Engineer: The target is a cytochrome P460 domain-containing protein from Pseudomonadota: MAIAGCTLQSDSGAGSSAATGQPLPFSGKDSMAYAAKLWRGMQQANLVGSNRIMSTPYTGQHPHGAILDTIDRPFTLDGHTGYLIIKRNYGGEGVSKQAVANDPDKWLAAITVMYRREAGYDPENRNWFWAKYLPDGHLAKNPQGMALAGRVAKGANQGCIACHQSAPGGDYVFNHDRYR

The starting design is a 70-residue minibinder: DDDDDDEDARDLQSIYDKLQKQYENLDEDDEEEKDLLAEQLEMIHDFIYYLARKRGLKSFSFFFFFFKKK

Where do they meet?

Analyst: Two binder helices lie across target strands carrying I85, K87, M114, W128 and W130, and reach the surrounding loops. Every structure and effect here comes from comparing computed predictions, with nothing measured. Each candidate is judged against the parent sequence, the best design so far.

Engineer: Take Y16V+D46I+Y50T. Binder Y16 has no stable contact, D46 forms a salt bridge with target K87, and Y50 lies against target Y58, T70 and D72, hydrogen bonding to D72.

Analyst: Predicted affinity falls sharply. The binder cannot be placed reliably, so its new contacts are unknown. Losing both a charge pair and an aromatic anchor is a plausible cause.

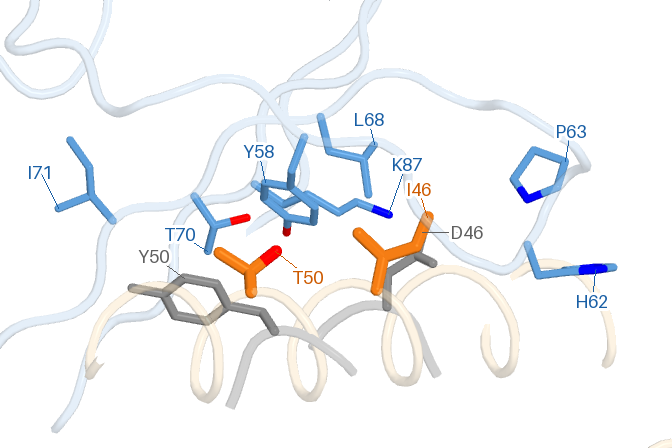
Y50T and D46I, overlaid on the earlier pose near target Y58, T70 and K87, with old side chains gray, new ones orange and target residues blue. The close-ups each come from a single predicted structure, whose polar contacts are dashed; the text counts only contacts that most of the models share.

Engineer: What about E39S? That glutamate, on the second helix, pairs with target K132 and touches L148.

Analyst: Predicted affinity falls. Serine keeps neither contact, the binder shifts, and its D11 loses a salt bridge to target R116. The position probably needs glutamate's reach and charge.

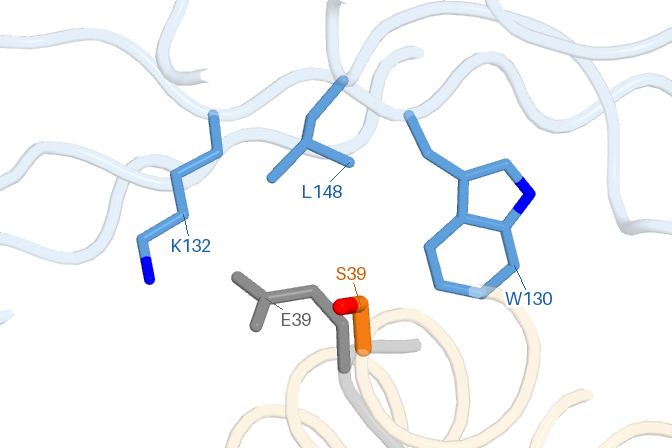
E39S beside target W130, K132 and L148.

Engineer: And D5M+K18V+F47L+I48K? D5 hydrogen bonds to target Y83 near the like-charged D72, and K18 to target N125. F47 covers target I85, K87, T112, V113 and M114, while I48 has no regular partner.

Analyst: The result is a fall in predicted affinity. M5 rests against Y83, but V18 and K48 engage nothing, and L47 retains only I85. Reduced packing and lost hydrogen bonds may both contribute.

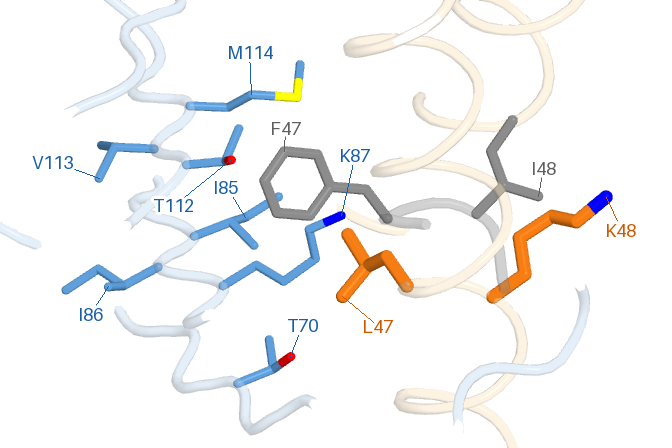
F47L and I48K near target I85, K87, T112 and M114.

Engineer: What does M43I do? The methionine sits against target T112, M114 and W130.

Analyst: Predicted affinity falls. Isoleucine touches the same residues, so the contacts alone don't explain it. The binder moves, perhaps because a branched side chain fits less easily than flexible methionine.

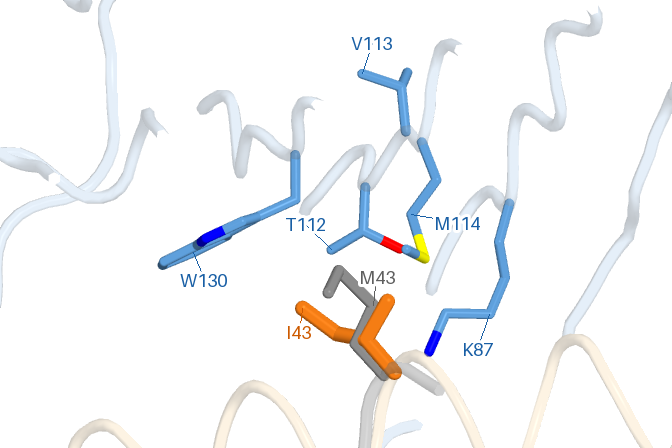
M43I among target T112, M114 and W130.

Engineer: Consider D11S+L12R+E33M. In the first helix, D11 pairs with target R116 and R126, and L12 meets target M114 and W128. E33 only grazes the target loops around S17 and G155.

Analyst: Here predicted affinity falls. M33 reaches G155, but S11 merely brushes R126 and R12 finds no lasting partner. Removing an acid and adding a positive charge near the target's arginines seems unfavorable, though the swaps aren't separated.

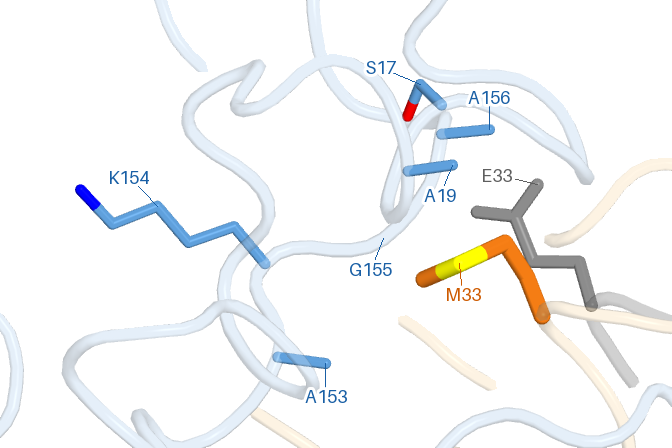
E33M near target S17, A19, K154 and G155.

Engineer: How about I15T? The isoleucine nestles against target N125, W128 and V152.

Analyst: It makes predicted affinity fall. The binder shifts and threonine keeps only V152, suggesting that a smaller, more polar side chain covers this largely nonpolar patch poorly.

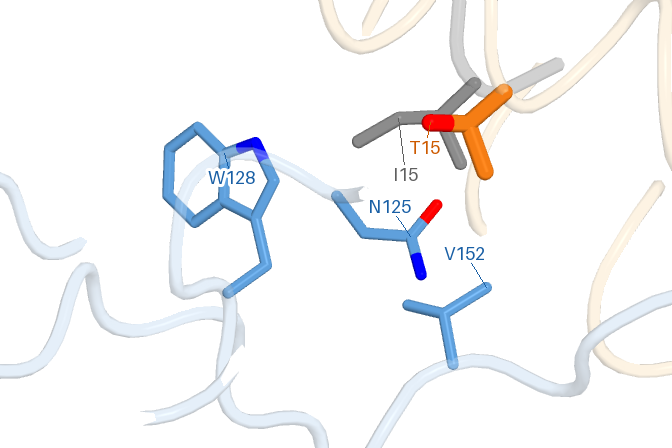
I15T with target N125, W128 and V152.

Engineer: Then D5L+E32V+Y50L? D5 bonds to target Y83, E32 touches target Q144, and Y50 spans target Y58, T70 and D72.

Analyst: Predicted affinity falls. L5 skims Y83, V32 meets target N142 and P143, and L50 holds only T70. Binder Q22 also loses its hydrogen bond to the target's G155 backbone, so the cost may be spread across the shifted interface.

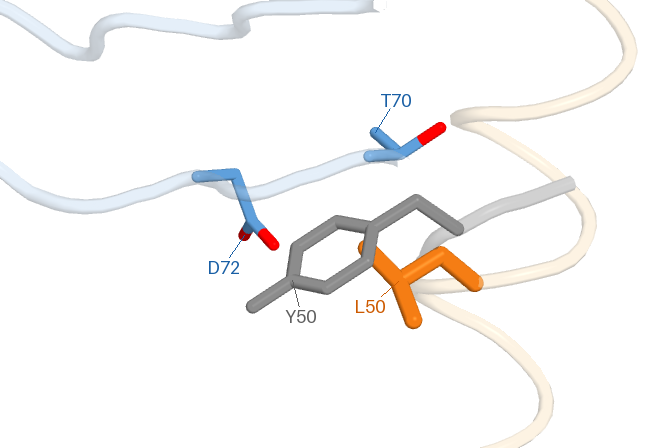
Y50L near target T70 and D72, with the old binder overlaid on the new pose.

Engineer: Does I48V matter? I48 has no consistent target contact.

Analyst: Predicted affinity falls. Valine just brushes target Y179, while binder I44, H45 and F47 lose contact with target M114, H62 and T112, respectively. I48 may help position its helix indirectly.

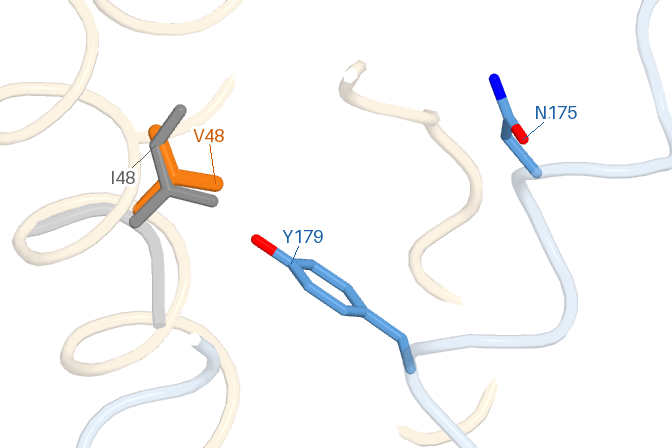
I48V near target N175 and Y179.

Engineer: What happens with D8I? This first-helix aspartate lies against target Y83 and W128 and forms a salt bridge with R116.

Analyst: Predicted affinity rises, and this becomes the parent sequence. I8 keeps both aromatic contacts, which probably suit a hydrocarbon better than a carboxylate. As the binder shifts, its E7 pairs with R116, D11 hydrogen bonds to W128, and K18 bonds to the target's E124 backbone, although L12 slips off W128.

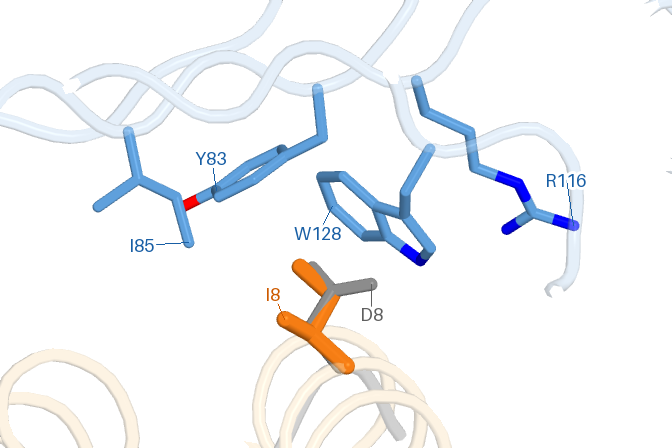
D8I beside target Y83, I85, R116 and W128.

Engineer: What of E42L+Y49L+Y50Q+K70L? E42 and K70 have no stable partners in this parent. Y49 lies along target Y58, G60 and Q61, and Y50 contacts target Y58, T70 and D72.

Analyst: Predicted affinity holds about level, so the parent sequence stays. L42 gains target H62 and P63, L49 keeps Q61, Q50 keeps Y58, and L70 stays free. Binder E32 gains hydrogen bonds while the salt bridges to target R116 disappear, so gains and losses may cancel.

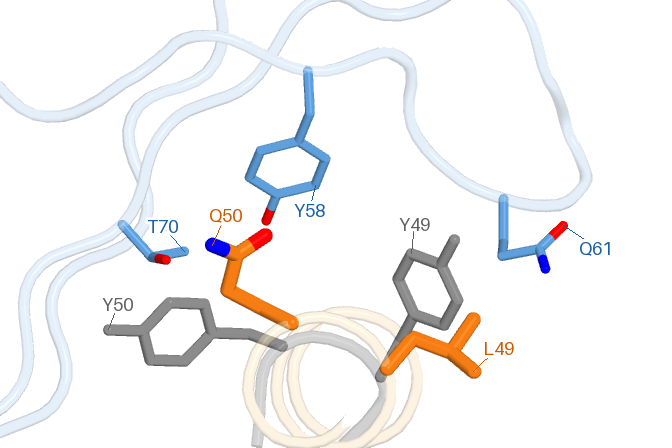
Y50Q and Y49L near target Y58, Q61 and T70, with the old binder overlaid on the new pose.

Engineer: And R10E, reversing a first-helix charge that has no regular target partner?

Analyst: Predicted affinity is essentially unchanged, and the swap isn't kept. E10 is equally unengaged, which probably explains the tolerance, though binder L37 loses contact with target A153.

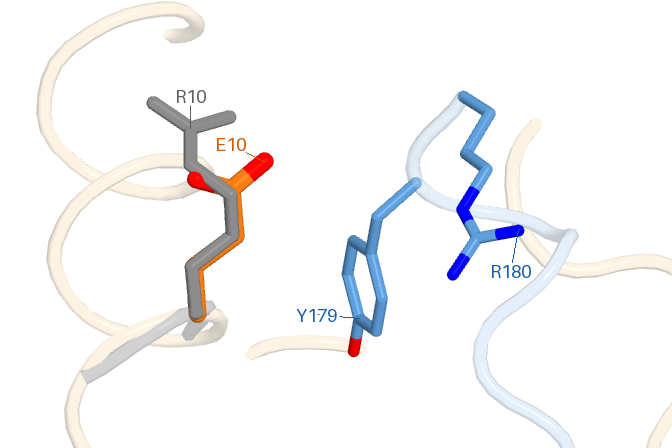
R10E with target Y179 and R180.

Engineer: Take E7K+D11T+M43F. E7 pairs with target R116, and D11 engages target R116, R126 and W128. M43 sits against target T112, M114 and W130.

Analyst: Predicted affinity falls. F43 keeps methionine's neighbors, but K7 has no partner and T11 only leans on R126. Stripping the acids that face the arginines is a likely cause, though phenylalanine's bulk could also count.

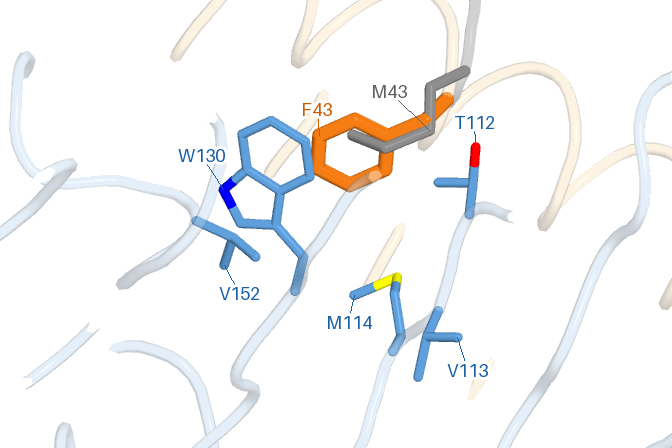
M43F among target T112, M114 and W130.

Engineer: How does Q22D+L36V+F47D+F65S fare? Q22 touches target K154 and bonds to the G155 backbone, and L36 meets target F26. F47 covers the target strands from I85 and K87 to M114, while F65 has no lasting contact.

Analyst: Predicted affinity hardly moves, leaving the parent sequence in place. D22 keeps the backbone bond, V36 keeps F26, and S65 stays free. D47 touches I85 and takes over the K87 salt bridge from binder D46, perhaps offsetting the lost ring.

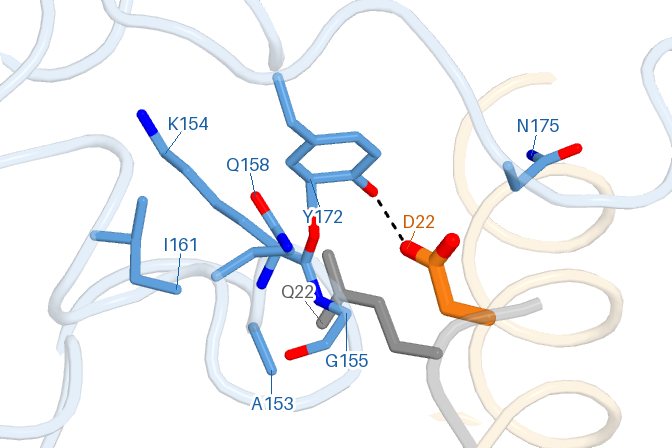
Q22D near target A153, K154 and G155.

Engineer: What about D11E+D30N+E32I+L36V? D11 engages target R116, R126 and W128, and D30, in a binder loop, grazes target A19. E32 touches target Q144, and L36 target F26.

Analyst: Predicted affinity rises, giving a new parent sequence. E11 keeps the R116 salt bridge and W128 hydrogen bond, and N30 skims target A18 and A19. I32 adds target M146 and V36 adds target W130, while binder E7 lets go of R116. Extra nonpolar contact may be the reason, but no single swap can take the credit.

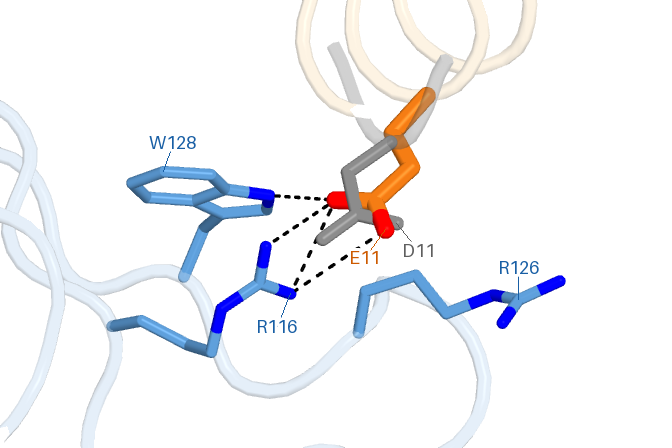
D11E beside target R116, R126 and W128.

Engineer: Does D6Y change anything? D6, early in the first helix, has no stable target contact.

Analyst: Predicted affinity stays much the same, so it isn't carried forward. Binder N30 gains a hydrogen bond to the target's A19 backbone, but the tyrosine itself finds nothing to rest against.

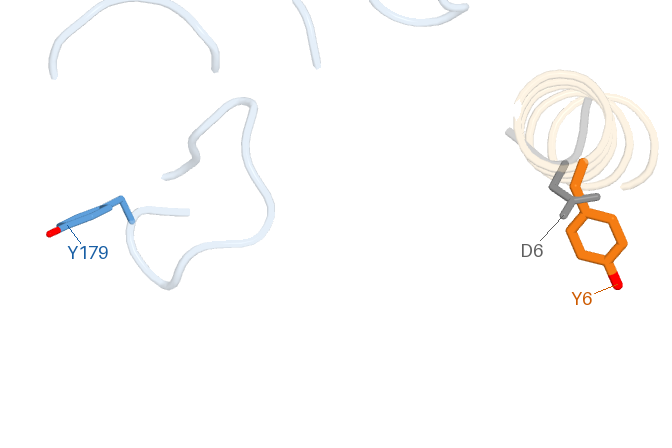
D6Y with target Y179.

Engineer: And R10K+D17Q+R53E+K69V? Of these, only R53 has a regular partner, target Y58.

Analyst: This time predicted affinity falls. None of the new side chains engages the target, and binder Y49 loses target Y58 and G60. Arginine can lie flat against an aromatic ring, so R53 may help hold this end of the helix, though it isn't tested alone.

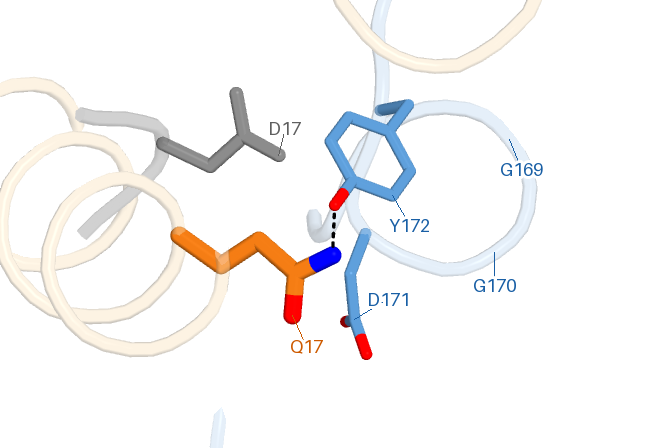
D17Q near target G169, G170, D171 and Y172.

Engineer: Consider Q22D+E33M+F47D. Q22 touches target K154 and bonds to the G155 backbone. E33 now hydrogen bonds to target S17 and the A18 backbone, and F47 covers target I85, K87 and T112 through M114.

Analyst: Predicted affinity rises, and these swaps enter the parent sequence. D22 preserves the backbone bond, M33 settles against target S17 and F26, and D47 touches I85 and again replaces D46 as K87's charge partner. Methionine against an aromatic ring is a plausible gain. Yet each swap has appeared in a candidate that didn't improve, so the combination or the changed parent probably matters.

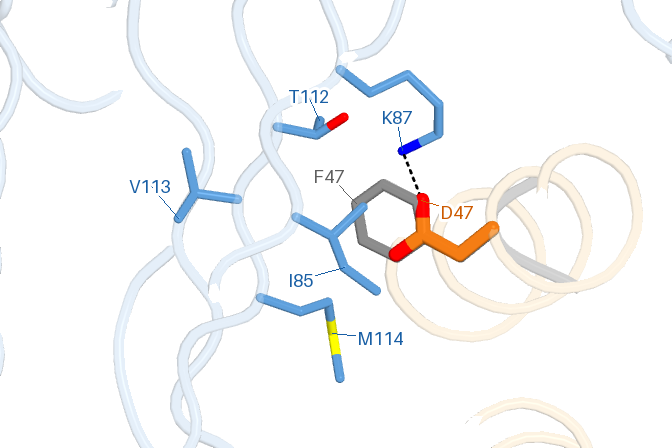
F47D among target I85, K87, T112 and M114.

Engineer: What does A9V+R10D+Y50T do? A9 and R10 have no consistent partners, while Y50 lies against target Y58 and T70 and hydrogen bonds to D72.

Analyst: Predicted affinity falls steeply. V9 and D10 remain unengaged. T50 touches T70 and hydrogen bonds to Y58, but loses D72. Both candidates carrying Y50T fare very badly, which casts suspicion on a short, branched residue here. The longer glutamine is tolerated in one combination, so the ring isn't strictly required.

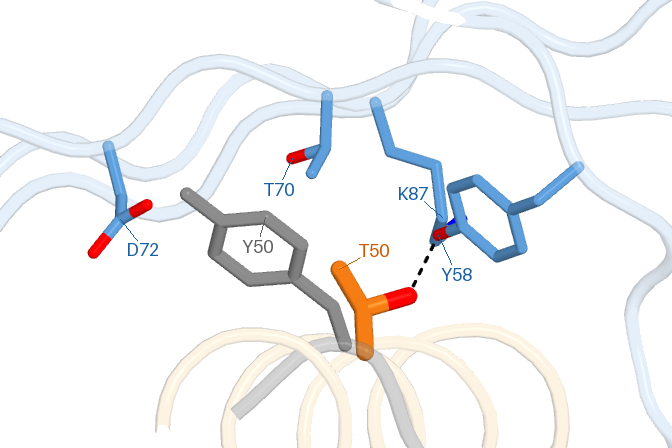
Y50T near target Y58, T70 and D72.

Engineer: Which design comes out best overall?

Analyst: The one carrying D8I+D11E+Q22D+D30N+E32I+E33M+L36V+F47D. Its predicted affinity is far above the starting design's, and its interface is modelled with confidence. Its sequence is: DDDDDDEIARELQSIYDKLQKDYENLDEDNEIMKDVLAEQLEMIHDDIYYLARKRGLKSFSFFFFFFKKK

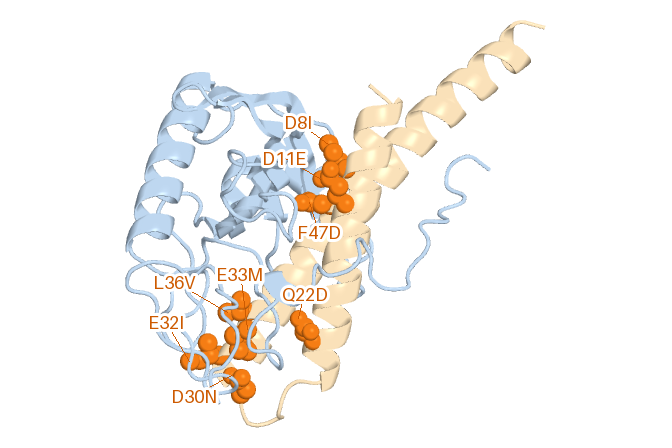
The whole final complex, with the target pale blue, the binder pale orange and side chains that differ from the start as orange spheres.

Engineer: So what does this target want from a binder?

Analyst: The predictions favor a nonpolar center bordered by matched charges. Binder I8, L12, I15 and M43 cover the patch formed by target Y83, M114, W128, W130 and V152. Single swaps favor isoleucine over aspartate at 8, isoleucine over threonine at 15, and methionine over isoleucine at 43. Nonpolar residues at 32, 33 and 36 suit target M146, F26 and W130, though that evidence comes from combinations.

Around this center, the favored designs place acids at binder 11 for target R116 and R126, at 39 for target K132, and at 46 or 47 for target K87. They also retain hydrogen bonds from binder 22 and 40 to the backbone of the target loop running from R151 to G155, with Y49, Y50 and R53 gathered around target Y58.

The predictions argue against serine at 39 and trimming I48 to valine. Less directly, they disfavor losing the acid at 11, arginine at 12, glutamate at 53 and especially threonine at 50. Single swaps at binder 6 and 10, which lack target partners, offer no predicted gain.